Client: The target is a recombinase family protein from Paenibacillus, with this sequence: MKAMAILRDSSFESAEEQRLSITSFAQSENIKVAYWHQIFEDNYAGIYDKLPKLDAVIVTKVSRISKEVKMLDEFKKTLYKNGVKLISMFS

The starting nanobody is: DVQLVESGGGLVQAGGSLRLSCAASGFTFSSYSMYWGRQAPGKGREWVSGISADGSDTAYAKSVKGRFTISRDNAKNTLYLQMNNLKPEDTALYYCARFSRDRGDRFYWGQGTQVTVSS

Co-folded model of the target and the binder:
């Protein structure tokens, strides 16, 4: 399984903590994290071009992608159209 | 049916120790990596620690590294978290979790056990 990890810095869980937990999880599950994307100021540039090459996107929480329900739903639909699974560790 | 039941939480003074247990049933425990997470009041869940299926590989969040030790006993289907030098910021509901690929690539967690650290 080949994945992209998406990070977003948070006062609750830093991007470094997210990277550590995703790395540990992926190693334990034999998932290759081929790409790491940290979102700054809602910059999603470069995520969508990689989706055809992936089996999964990994986040610690879905709110790392977006807190806006409409944006999150559209992102999930885009993953589904590309055959990409969304793996959320804690929500 | 996958079941995860946490125990061993309680009230402890800062600097103290607790040992949490997670009793697992409904799956072949020794075939799965296991994880601890926690949720402090008014906050989201966060990752605490993980351990490989055979127990050979462990990892910890920066905030607990050196103080907490994850372990497992595959003969007893039990996951453990030894918590030493506890701090008030460790106050949280602690959950064990398992990842499942055969059921839609999702986590299963228990109900949690409360840990409260007083100053």
């Amino acid at each position: 399984m080949k994945a992209m990890a998406i990070l977003r810095d948070s006062s609750f869980e830093s991007a470094e903590e997210q990277r550590l937990s995703i790395t540990s999880f992926a190693q334990s599950e034999n998932i290759k994290v081929a790409y790491w994307h940290q979102i700054f100021e809602d910059n999603y540039a470069g995520i969508y071009d990689k989706l055809p090459k992936l089996d999964a996107v990994i986040v610690t929480k879905v709110s790392r992608i977006s807190k806006e329900v409409k944006m999150l739903d559209e992102f999930k639909k885009t993953l589904y159209k590309n055959g990409v699974k969304l793996i959320s560790m804690f929500s | 049916d996958v079941q995860l039941v946490e125990s061993g939480g309680g009230l402890v003074q800062a600097g103290g120790s607790l040992r949490l247990s997670c009793a697992a049933s409904g799956f072949t425990f020794s075939s799965y990596s296991m994880y601890w997470g926690r949720q402090a009041p008014g906050k989201g869940r966060e990752w605490v620690s993980g351990i490989s299926a055979d127990g050979s590989d462990t990892a910890y969040a920066k905030s607990v590294k050196g103080r907490f030790t994850i372990s497992r006993d595959n003969a007893k289907n039990t996951l453990y978290l030894q918590m030493n030098n506890l701090k008030p910021e460790d106050t949280a509901l602690y959950y064990c979790a398992r990842f499942s690929r055969d059921r839609g690539d999702r986590f299963y967690w228990g109900q949690g056990t409360q840990v409260t650290v007083s100053s």

Consultant: All structures and binding effects here are predictions from computed interfaces, not measurements.

Client: In the first round, would F99R/R101Y bind the target better or worse than the starting design?

Consultant: Worse, by prediction. The edits swap an aromatic for a positive charge and a positive charge for an aromatic in the binder's CDR3 loop. Neither version has a reliable pose, so contacts cannot explain the result. The starting sequence remains the working design.

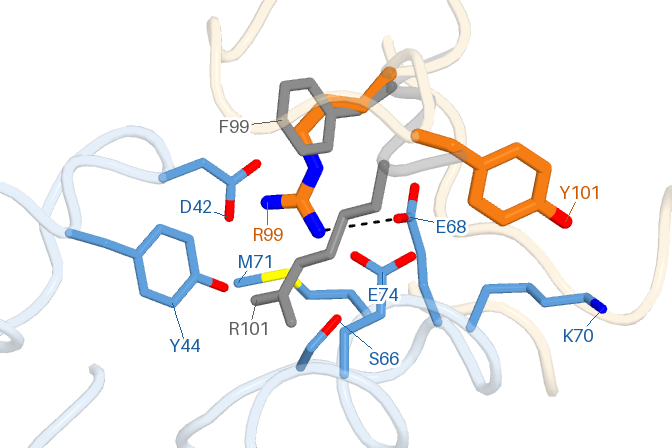
F99R/R101Y, with the old binder laid onto the new pose, showing old side chains in gray, new ones in orange and target residues including Y44, E68 and M71 in blue. Throughout, dashed lines are the polar contacts of just the one model drawn; a bond that most other predictions lack is treated as absent in the text.

Client: Is R101F a favourable change?

Consultant: No, it is predicted to be unfavourable and is dropped. A hydrophobic ring replaces the CDR3 arginine. That charge may be useful, but the binder's placement is uncertain both before and after.

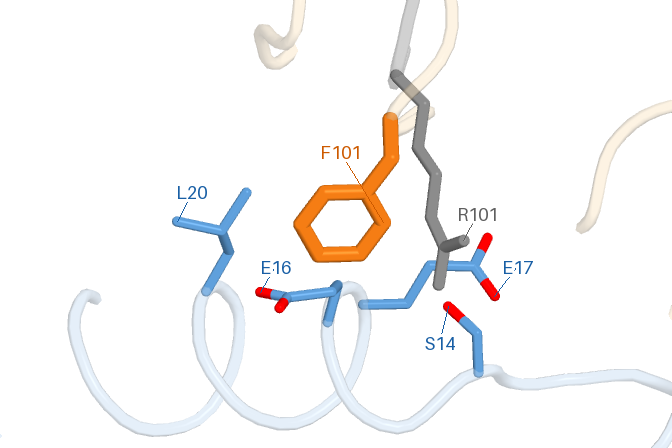
R101F near target S14, E16, E17 and L20, with the old binder laid onto the new pose.

Client: Is binding enhanced by D105Y?

Consultant: Yes, predicted binding is enhanced. With aspartate at this CDR3 position there is no dependable pose, whereas the tyrosine rests against target M1, K85 and I87. Its broad ring probably suits the methionine, the isoleucine and the lysine's hydrocarbon stem better than a short, charged group does. D105Y enters the working design.

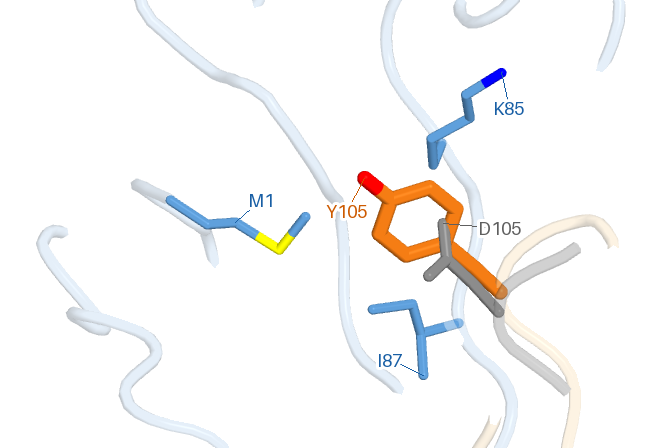
D105Y with target M1, K85 and I87.

Client: How does R101L/F107A stack up against the working design?

Consultant: Far behind in the predictions. In CDR3, R101 hydrogen-bonds to the backbone of target E29, and F107 lies against target F25 and M89. Leucine's side chain cannot donate that bond, alanine lacks the ring, and the pose becomes uncertain. Either loss could be responsible, and neither edit is kept.

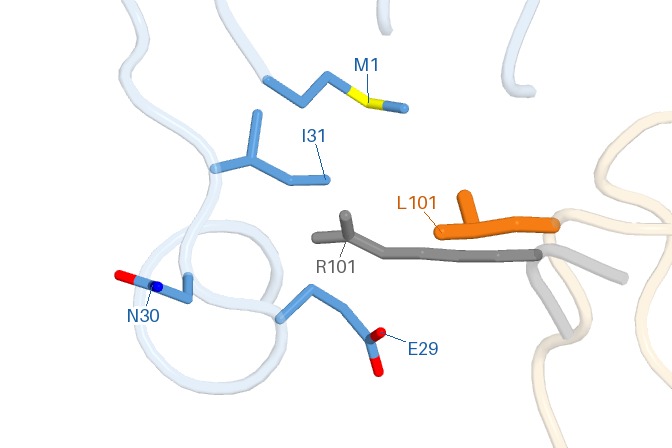
R101L with target M1, E29, N30 and I31.

Client: Would D102G bind better or worse?

Consultant: Neither; it is expected to bind about the same. This CDR3 position makes no lasting contact as aspartate or glycine, which may be why removing the side chain matters little. The working design keeps D102.

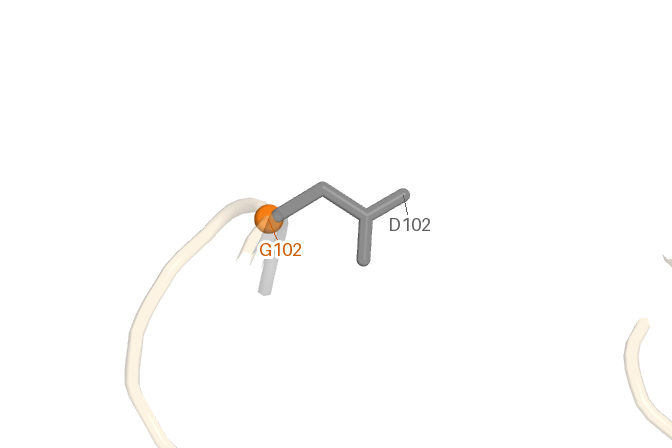
D102G, with no target residue near enough to draw.

Client: Could you say whether F29V is favourable?

Consultant: Yes, it is predicted to be favourable and is carried forward. Neither side chain at this CDR1 position steadily touches the target, but contacts shift elsewhere. Binder S33 gains a hydrogen bond to target E29, binder Y35 trades packing against target S28 for a hydrogen bond to it, and binder W47 settles against target F25. The smaller valine may act indirectly, by changing how the loop sits.

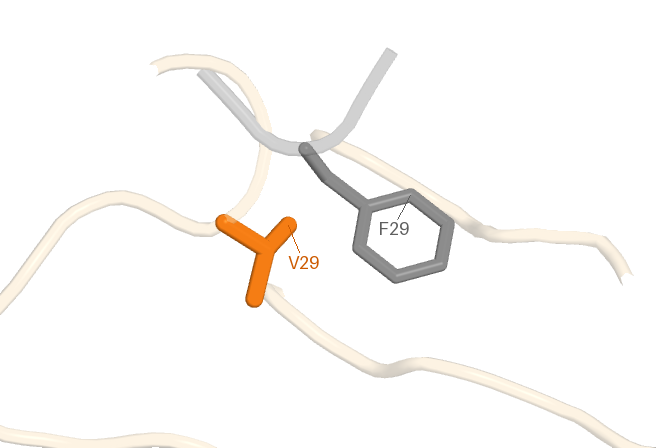
F29V, with no target residue within drawing range.

Client: Does D54R/D57S/D102S enhance binding?

Consultant: Yes, modelled binding is enhanced, and all three edits join the working design. They remove negative charges from CDR2, at 54 and 57, and from CDR3, at 102. None of these positions holds a target contact before or after. A less negative binder might suit a site containing target E29, but that is an inference, and no single edit can take the credit.

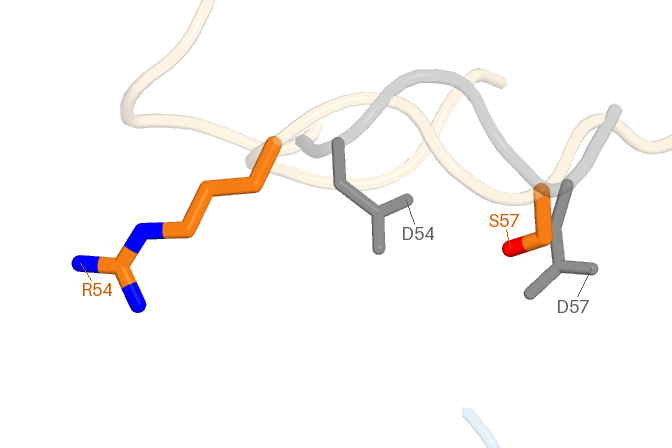
D54R/D57S, with no target residue close enough to show.

Client: How does Y35H/F99D/Y105S compare with the working design?

Consultant: It is predicted to fall far behind. Binder Y35, in CDR1, touches target F25 and E29 and hydrogen-bonds to S28 and E29. Binder F99 covers target F25, E29 and I87, while binder Y105 covers target M1, K85 and I87. With smaller, more polar replacements, no convincing pose remains. The new aspartate could also repel target E29, though the effects cannot be separated. The edits are discarded.

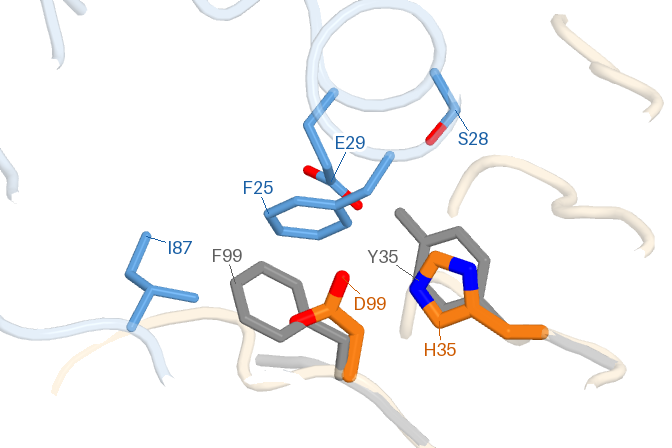
Y35H/F99D with target F25, S28, E29 and I87, the variant laid onto the earlier design's pose.

Client: Would Y35I/F99M/R101A bind better or worse?

Consultant: Far worse, by prediction, so the working design stands. The binder gives up two rings that meet target F25, along with R101, which now makes a salt bridge to target E29 as well as its bond to that residue's backbone. The variant has no settled pose. Hydrophobic character alone seems insufficient across these three positions.

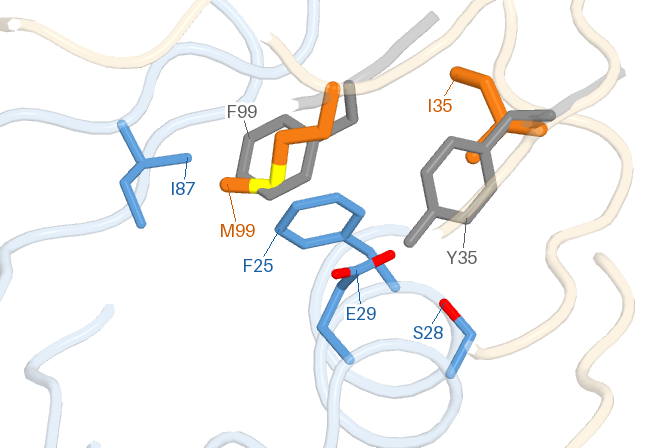
Y35I/F99M with target F25, S28, E29 and I87.

Client: Is R101M/F107H a favourable change?

Consultant: No, it is computed to be strongly unfavourable and is left out. Methionine cannot reproduce arginine's salt bridge with target E29, and histidine is a more polar partner than phenylalanine for target F25 and M89. Either change might explain why the pose is no longer reliable.

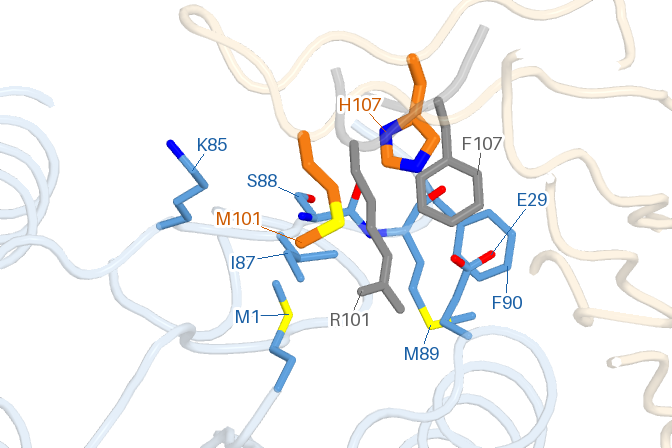
R101M/F107H with target residues including E29, I87, M89 and F90.

Client: Is binding enhanced by R103S?

Consultant: No, predicted binding is essentially unaltered. Unlike binder R101, this CDR3 arginine has no stable partner on the target, and serine finds none either. Its charge seems to matter little. R103 stays in the working design.

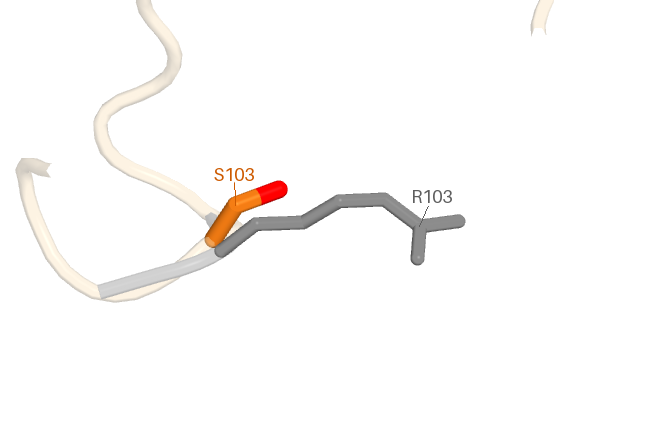
R103S, with no target residue near enough to appear.

Client: How does F99V stack up?

Consultant: Far behind in predicted binding, and it is not adopted. This round isolates the binder's ring against target F25, E29 and I87, and without it the placement becomes uncertain. Valine is hydrophobic too, but it is short and branched, and probably cannot span the same surface.

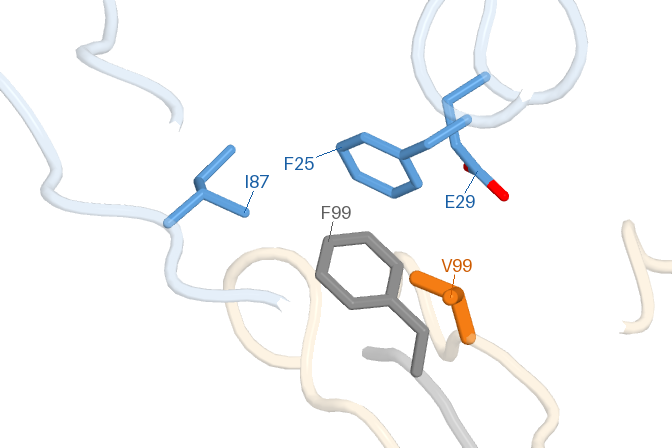
F99V with target F25, E29 and I87.

Client: Would S31K/Y35S bind better or worse?

Consultant: Better, according to the predictions, and both CDR1 edits enter the working design. Position 31 has no persistent contact either way. Serine at 35 gives up the tyrosine's contacts with target F25, S28 and E29, while binder W47 gains packing against target S28. A smaller residue might let the surfaces fit differently, or lysine's charge might help, but the contacts do not settle it.

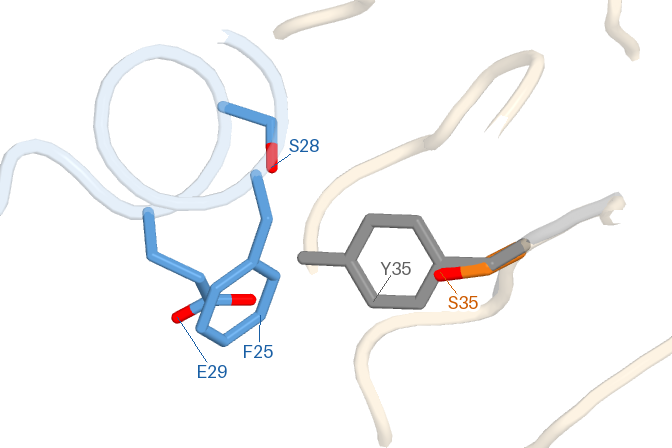
Y35S with target F25, S28 and E29.

Client: Could you say whether S33N/F107L is favourable?

Consultant: It is predicted to be very unfavourable and is set aside. Binder S33, in CDR1, hydrogen-bonds to target E29, and binder F107 sits against target F25 and M89. Asparagine changes the reach of the polar group, and leucine lacks a flat aromatic face. The variant cannot be placed reliably, and either edit may be the cause.

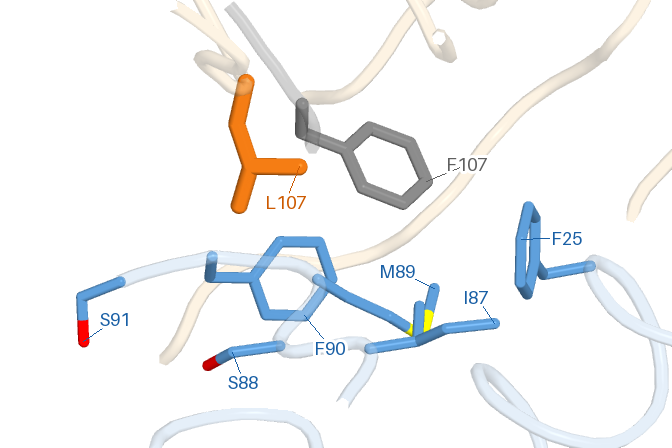
F107L with target residues including F25, I87 and M89, the variant laid onto the earlier design's pose.

Client: Does S33R enhance binding?

Consultant: No, modelled binding is greatly diminished, so S33 stays. In place of serine's hydrogen bond to target E29, arginine forms a salt bridge with E29, bonds to the backbone of target S28 and presses against both. These contacts do not explain the loss. Accommodating such a long side chain may carry a cost that outweighs them.

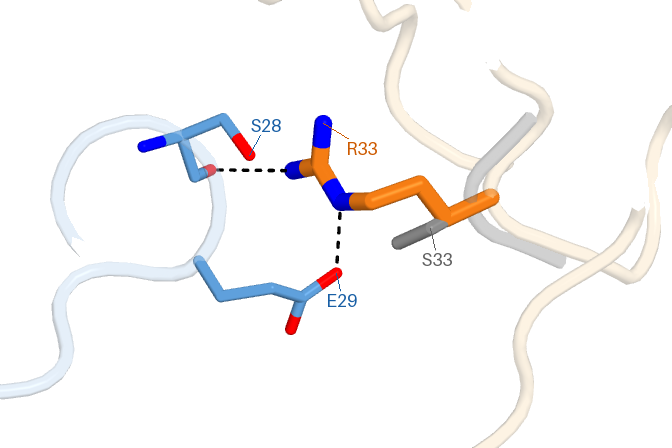
S33R with target S28 and E29.

Client: Where does S33K/F99I stand against the working design?

Consultant: Far behind, by prediction, and neither edit is kept. A long lysine replaces the serine bonded to target E29, and isoleucine replaces the ring against target F25, E29 and I87. No clear pose emerges. The edits resemble S33R and F99V, so both could contribute.

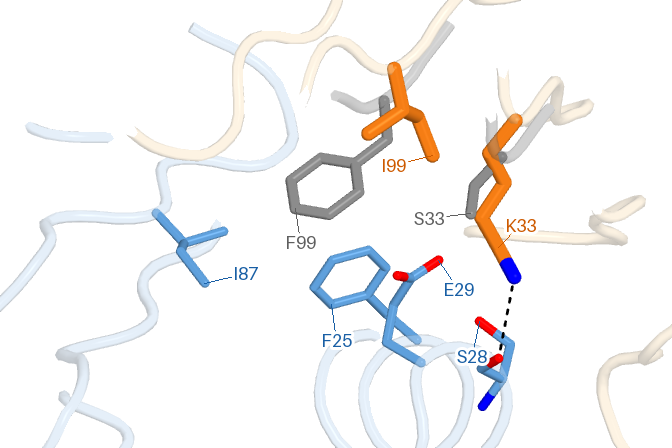
S33K/F99I with target F25, S28, E29 and I87.

Client: Would F99N bind better or worse?

Consultant: Far worse in the predictions, so F99 stays. Its packing against target F25, E29 and I87 gives way to an uncertain pose. Polar asparagine fares poorly, as hydrophobic valine does, which suggests that the ring's size and shape matter.

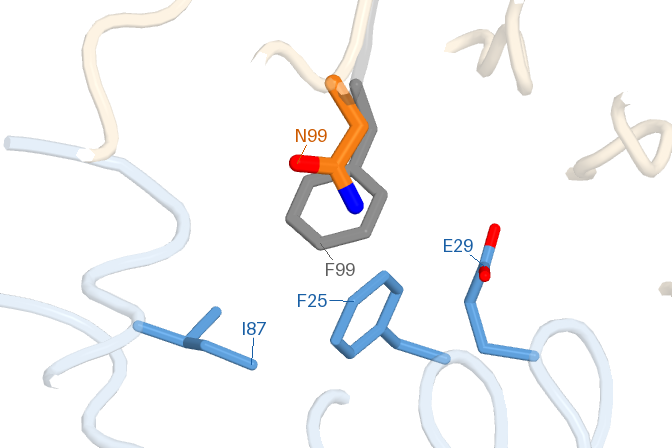
F99N with target F25, E29 and I87, the variant laid onto the earlier design's pose.

Client: Which design is best overall?

Consultant: The one carrying F29V/S31K/Y35S/D54R/D57S/D102S/D105Y. It is predicted to bind far better than the start, with a confidently modelled interface. Its sequence is: DVQLVESGGGLVQAGGSLRLSCAASGFTVSKYSMSWGRQAPGKGREWVSGISARGSSTAYAKSVKGRFTISRDNAKNTLYLQMNNLKPEDTALYYCARFSRSRGYRFYWGQGTQVTVSS

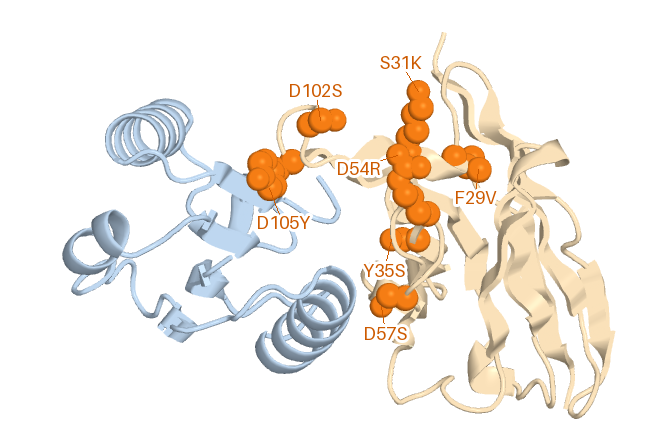
The final complex, with the target in pale blue, the binder in pale orange and side chains that differ from the start as orange spheres.

Client: What does this target want from a binder?

Consultant: The predictions favour aromatic CDR3 side chains over a largely hydrophobic patch where a target helix and strand meet. Binder F99 covers target F25, E29 and I87, binder Y105 covers target M1, K85 and I87, and binder F107 covers target F25 and M89. Single edits support F99 and Y105, while the case for F107 rests on combined edits. Beside these rings, the favoured partners for target E29 are a small hydrogen-bonding serine at binder position 33 and an arginine at 101.

The rest of the modelled interface comes mostly from the framework. Binder W47 lies across target S21, S24, F25, S28 and M89, and binder A59, in CDR2, meets target S28. Binder R45 and W109 touch target F90, with W109 also bonding to the backbone of target M89, and binder G44 shares a backbone hydrogen bond with target F12. No round tests these positions.

The predictions also favour valine at binder position 29, S31K/Y35S as a pair, and D54R/D57S/D102S as a group, although none of the new side chains steadily contacts the target. They argue against shrinking the CDR3 rings or exchanging them for more polar groups, against making R101 hydrophobic, and against a long, positive side chain at binder position 33, even one that adds a salt bridge.